A phenylalanine on an exposed helix of the target, the protein component of ribonuclease P from Gammaproteobacteria, offers its ring to both helices of a 63-residue minibinder. Beside it lie a hydrophobic stretch of sheet and loops rich in lysine and arginine. Every structure and every change in binding described here is computed rather than measured.

Target sequence: MARFTRRARLSKPGDFDTAFERGRRIQERHLTAIVVANALGHPRLGLAIARKSVALATQRNRIKRVIRESFRMHQHELGALDIVILARPGCAHAGAAGLNRSLERLWSRIAALSASSSSA

Starting binder, the initial lead: MSAADELEDIELEALIELLTGILYLYDATGDPELTKRIGRALFKKVKRAFREARERIERAEAQ

Modelled complex:
């Protein structure tokens, strides 16, 4: 069973600053990922579900839960990357199925990013 | 909850909102250079302000 531990969390202010400064942005429906290489040998997940994007706290918590579960199930594919997930406008209207489809596409593109570079 | 812990929570929330706003700015303008310049300046100011606030709390508690 995949485990989402405290060590797999991005929760410090400096982590978000680094993501902005050095991160590569990947946009999908409802969600944006910002991805930065790390030296930890495993992925970390940060959740930046702003109130301006999702006003209701219950909806922010629902969206965070869906994202955390999806990350937990895919983390073995993601490499040594720090990943910040942000909500785009309209994200609150997406159901779990729509969010999961967007997350599947995000993880696939992130996994391809960590595996790439020799393909040319 | 200590004053330092509360300050860190406030800082994290501020940075989440700032990052989101910067990405909205990019979506609206399509200008990565403008977005980077504004974002870098704002992140720097926010980080400095919170670092200074933490130092003031530490000095006050040492008295």

Round 1 makes the substitution D27E in the binder's first helix, where the aspartate hydrogen-bonds to target Q27. The variant is predicted to underperform the current lead by a wide margin, and it cannot be placed reliably on the target. Since the charge is unchanged, the extra methylene is the likely difficulty.

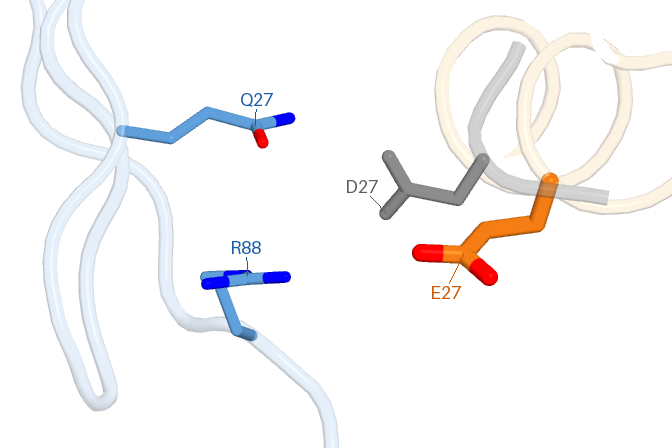
D27E laid onto the earlier pose beside target Q27 and R88, with the old side chain gray, the new one orange and target residues blue. Throughout, dashed lines are the polar contacts of just the one model drawn; some don't hold up in repeat predictions, and the text doesn't count them.

In round 2, E17D shortens a first-helix glutamate that rests on target A50 and hydrogen-bonds to the backbone of target R51. The binder is expected to bind less tightly. Its position becomes uncertain, perhaps because aspartate cannot reach the backbone of that loop.

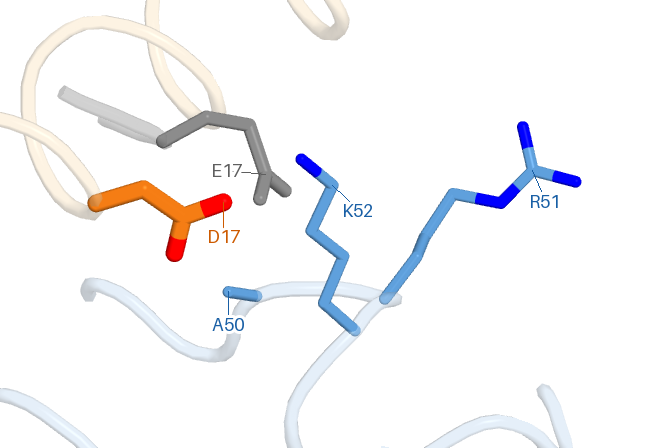
E17D with target A50, R51 and K52.

Round 3 tries I22V, at a first-helix residue lying against the target's exposed phenylalanine, F20. Predicted association is strongly disfavored relative to the current lead, and no dependable complex emerges. Valine is only one carbon smaller, which suggests that the ring needs close cover.

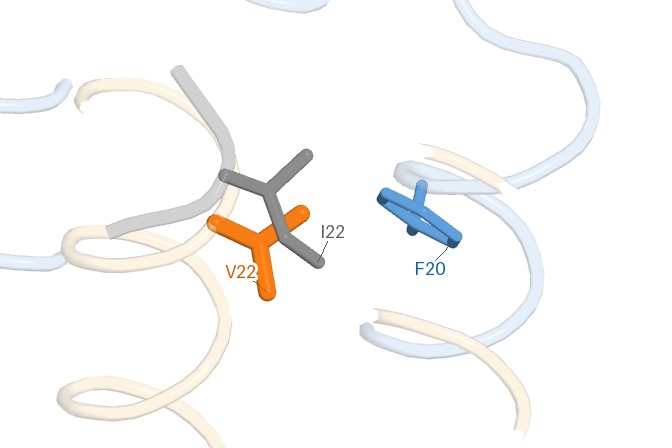
I22V with target F20.

Round 4 combines I22G+K36F. Binder I22 touches target F20, while K36, in the binder's second helix, hydrogen-bonds to the backbone of target E21. The pair is computed to fall far below the current lead, with no settled binding mode. Glycine removes a packing side chain and tends to weaken helices, and a phenyl ring cannot donate lysine's hydrogen bond, so either could be responsible.

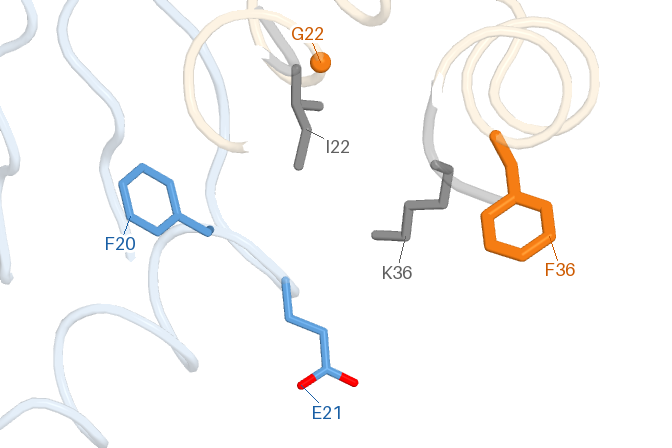
I22G+K36F with target F20 and E21.

Round 5 introduces Y24F+K47Y. Binder Y24 lies against target K52 and P89 and hydrogen-bonds to S53; on the second helix, binder K47 forms a salt bridge with target D17. Binding is expected to be much less tight, and the new contacts cannot be assigned. Losing the hydroxyl, the positive charge or both may account for this.

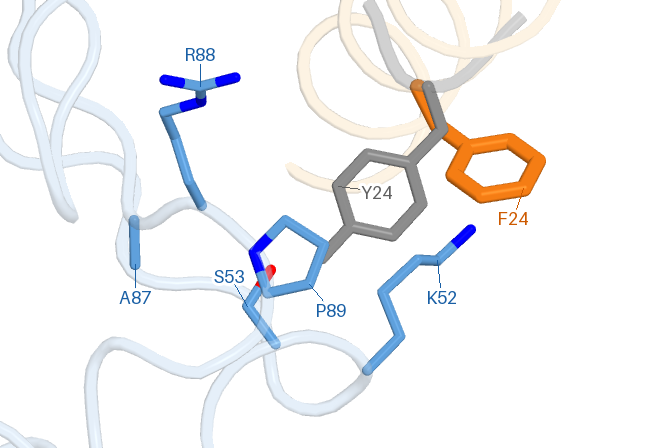
Y24F laid onto the earlier pose, with target K52, S53, A87, R88 and P89.

Round 6 returns to the binder's hydrogen-bond partner for target Q27, with D27L. Modelled association is heavily disfavored relative to the current lead, and the binder's placement is unreliable. Leucine branches as aspartate does, but its side chain cannot hydrogen-bond. Taken with D27E, this suggests that both length and polarity matter here.

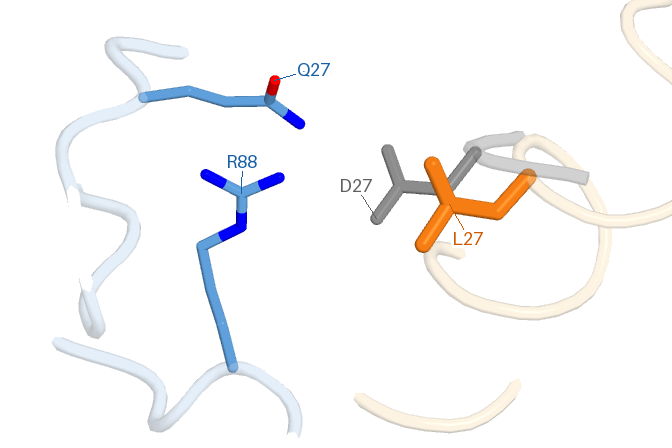
D27L laid onto the earlier pose, with target Q27 and R88.

In round 7, E13R reverses the charge of a first-helix residue that lies along target R51 and forms a salt bridge with it. The variant is predicted to underperform the current lead greatly. No trustworthy arrangement results, but repulsion between neighboring arginines is a plausible cause.

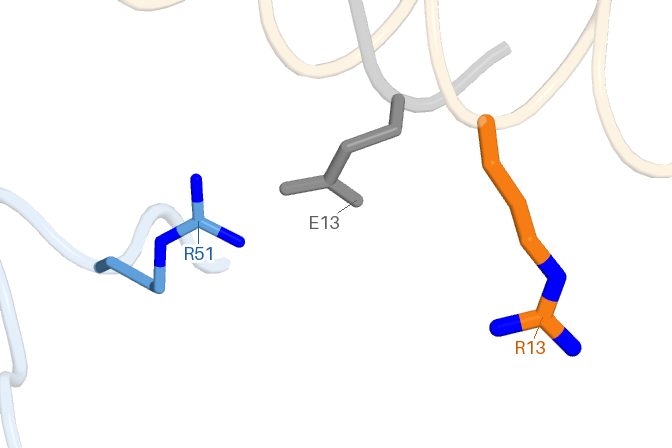
E13R with target R51.

Round 8 tests Y24L+R40V. The binder's tyrosine meets target K52, S53 and P89, and its second-helix arginine pairs with target E21. With these substitutions the binder is expected to bind less tightly, in an orientation left unresolved. An aromatic ring, its hydroxyl and a salt-bridging charge disappear together, so their contributions cannot be separated.

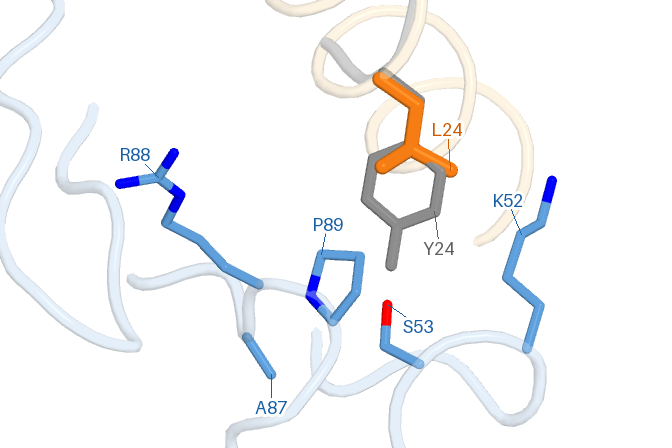
Y24L with target K52, S53, A87, R88 and P89.

Round 9 makes L15Q, where a first-helix leucine leans on target P13. Predicted association is favored over the current lead, and L15Q is carried forward. Glutamine keeps the proline contact, and elsewhere binder R40 settles against target F20. A polar tip may suit this spot near target D17 better than a hydrocarbon does, although the contacts alone do not establish why.

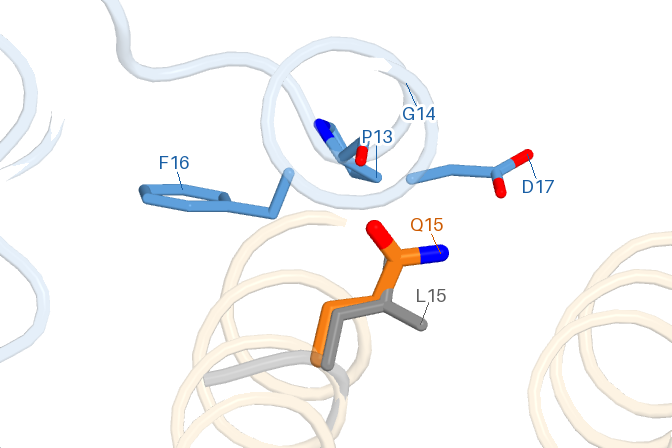
L15Q with target P13, G14, F16 and D17.

In round 10, T20S removes a methyl group from a first-helix threonine nestled against target A50 and K52. The variant is computed to underperform the current lead. Serine only grazes target A50, S53 and L86, and binder R40 loses its contact with target F20. The methyl probably fills a small space against the target's loop.

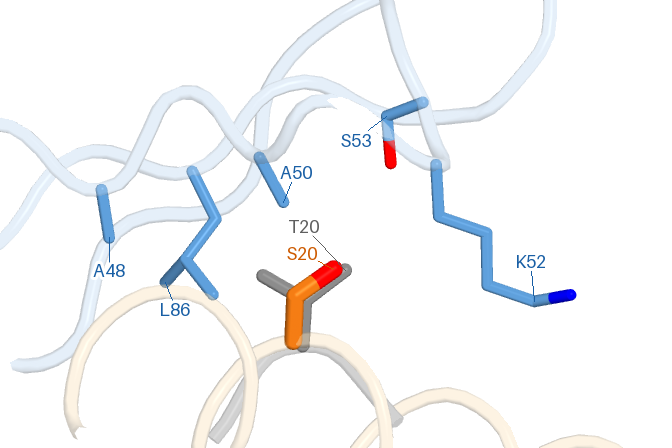
T20S with target A48, A50, K52, S53 and L86.

Round 11 introduces L23E at a first-helix leucine that, in the current lead, touches L86 on the target's sheet. The binder is expected to bind more tightly, and L23E joins L15Q in the lead. The glutamate forms salt bridges with target R25 and R88 and both touches and hydrogen-bonds to target T32. Binder D27 also gains a salt bridge to R88. Although leucine finds a hydrophobic partner here, it apparently leaves the surrounding polar groups unused.

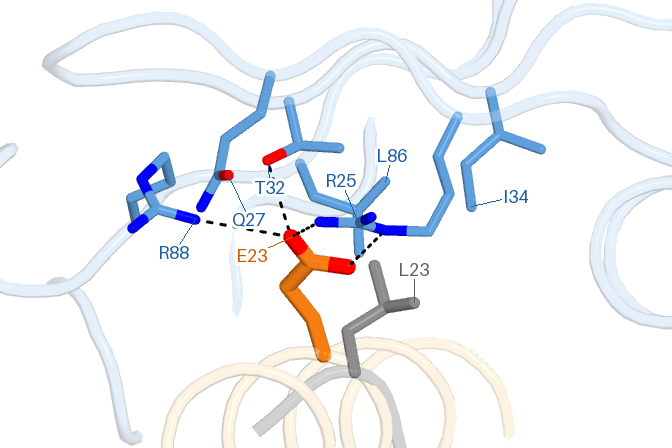
L23E with target R25, Q27, T32, I34, L86 and R88.

Round 12 tries Y26N, replacing a first-helix ring that lies against target R25. Modelled association is disfavored relative to the current lead. Asparagine still touches R25, so no lost partner explains the result. A broad aromatic face may simply cover arginine better than a small amide can.

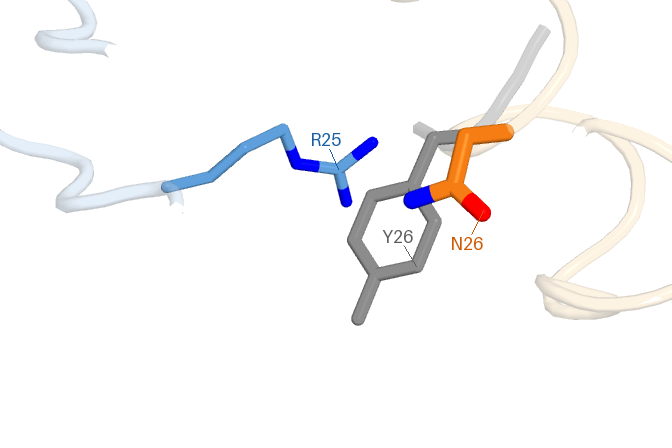
Y26N with target R25.

Round 13 places E8Y early in the first helix, where glutamate forms a salt bridge with target K12 and rests on target P13. The variant is predicted to underperform the current lead. Tyrosine preserves the proline contact but loses the ion pair, and its larger surface seems not to compensate.

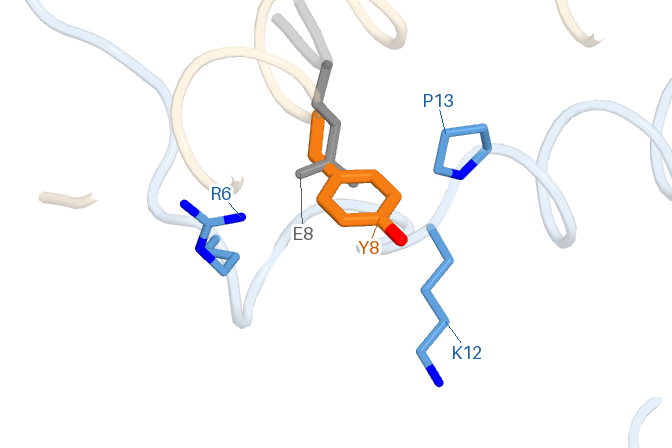
E8Y with target R6, K12 and P13.

Round 14 alters first-helix neighbors with E11Q+L12V. Binder E11 touches target P13, and binder L12 touches target S11, P13 and F16. Tighter binding is expected, and both substitutions enter the current lead. The glutamine stays on P13, while the valine keeps P13 and F16 and exchanges S11 for target K12. A smaller hydrophobe may fit this corner better, or removing a charge from an acidic stretch of helix may help; neither change is tested alone.

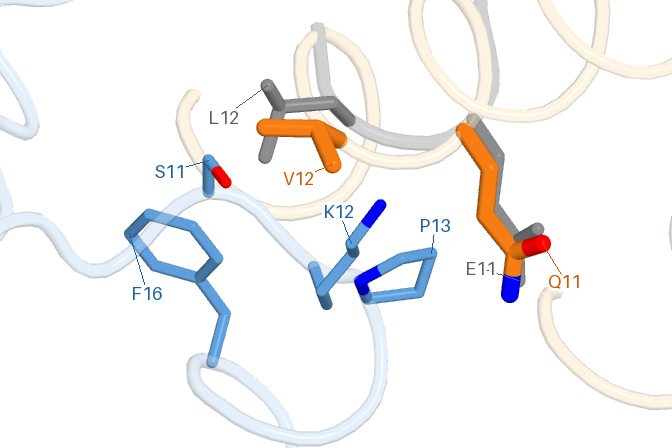
E11Q+L12V with target S11, K12, P13 and F16.

In round 15, E23Q neutralizes the glutamate that pairs with target R25 and R88 and hydrogen-bonds to target T32. Predicted association is on par with the current lead, which keeps E23. Glutamine gives up the salt bridges but retains the bond to T32, touches target L86 and hydrogen-bonds to the backbone of target A87. Elsewhere, binder Q15 gains contact with target F16 and a hydrogen bond to target D17, while binder I16 and L19 leave F16 and binder K47 no longer rests against D17. Hydrogen bonding, more than charge itself, thus appears to be what position 23 needs.

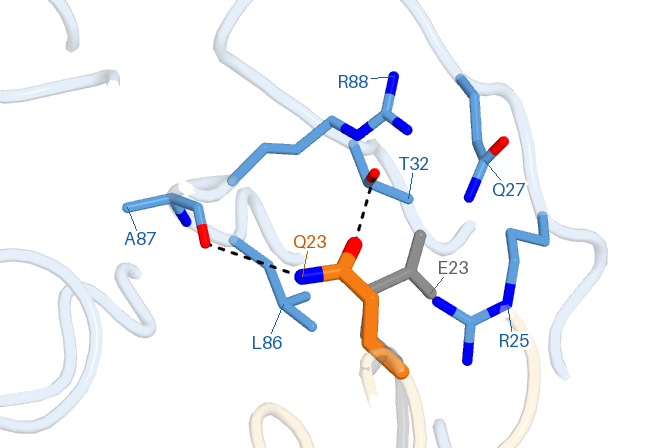
E23Q with target R25, Q27, T32, L86, A87 and R88.

Round 16 makes P32E at the start of the second helix, where proline has no persistent contact with the target. The variant is computed to roughly match the current lead and is not adopted. Glutamate likewise finds no steady partner, which probably explains the tolerance. Binder Q15 gains contact with target F16, and binder E17 a salt bridge to target K52, without evident benefit.

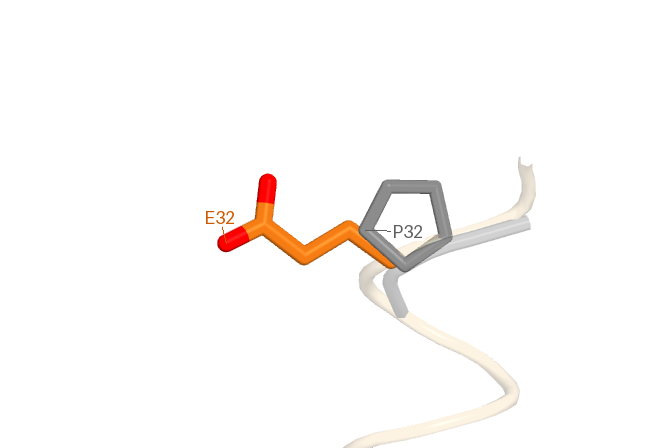
P32E, with no target residue near enough to be drawn.

Round 17 applies D27W to an aspartate that now both hydrogen-bonds to target Q27 and pairs with target R88. The binder is expected to bind less tightly. Tryptophan lies against Q27 but makes neither polar interaction, and binder Y24 loses touch with target K52. As with glutamate and leucine at this position, the likely lesson is that a short carboxylate fits best.

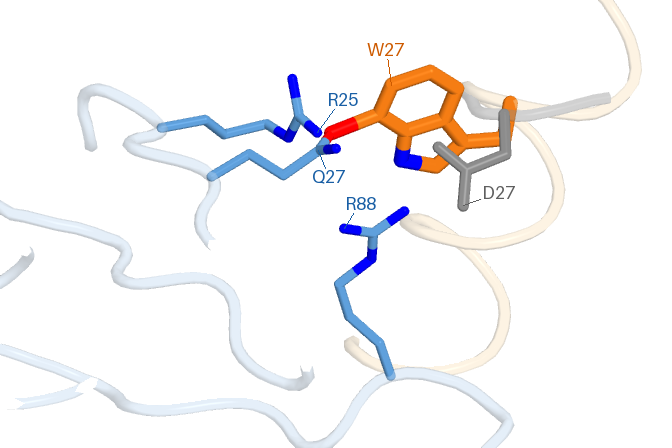
D27W with target R25, Q27 and R88.

Round 18 tests Q15R, where the binder's glutamine rests on target P13 and hydrogen-bonds to its backbone. Modelled association is about level with the current lead, so Q15 stays. Arginine touches target P13 and F16 and forms a salt bridge with target D17, while binder K47 loses its own bridge to that aspartate. One ion pair seems merely to replace another.

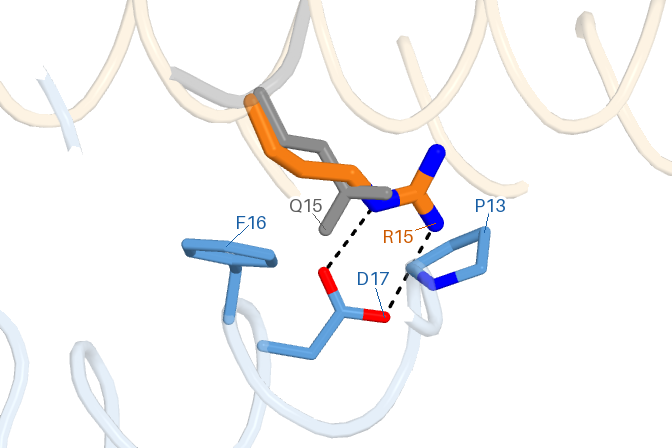
Q15R with target P13, F16 and D17.

The best design overall is the lead from round 14, carrying E11Q+L12V+L15Q+L23E. It is predicted to bind far better than the starting binder, and its interface is modelled with confidence.

Final binder: MSAADELEDIQVEAQIELLTGIEYLYDATGDPELTKRIGRALFKKVKRAFREARERIERAEAQ

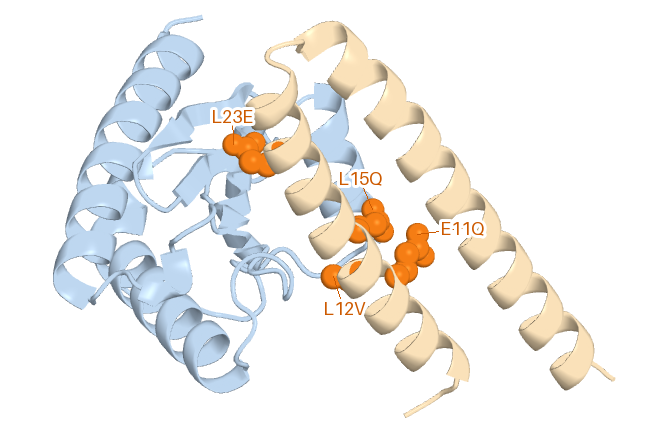
The whole final complex, with the target pale blue, the binder pale orange and the side chains that differ from the start shown as orange spheres.

Against this target, the predictions favor a closely fitted nonpolar center. Binder V12, I16 and L19 cover target F16, while binder L19, I22 and F43 gather around target F20, and binder T20 sits against target A50 and K52. Of these, I16, L19 and F43 are supported only by their modelled contacts. Trimming I22 or T20 is disfavored, whereas valine serves at position 12, at least alongside Q11.

Around that center, the predictions favor polar side chains matched in reach and charge. Binder position 15 does well with glutamine or arginine, and position 23 with glutamate or glutamine able to hydrogen-bond to target T32; leucine is less suitable at both. Glutamate is preferred at binder positions 8 and 13, facing target K12 and R51, and at 17, reaching the backbone of R51. Position 27 favors the shorter aspartate for target Q27 and R88, and position 26 a tyrosine against target R25. Binder Y24 and the basic K36, R40 and K47, which face the target helix bearing D17 and E21, also appear worth keeping, though they are changed only in pairs. The changes to avoid are those that put a positive charge opposite target R51, alter the reach of binder E17 or D27, or trade a paired carboxylate for hydrophobic bulk.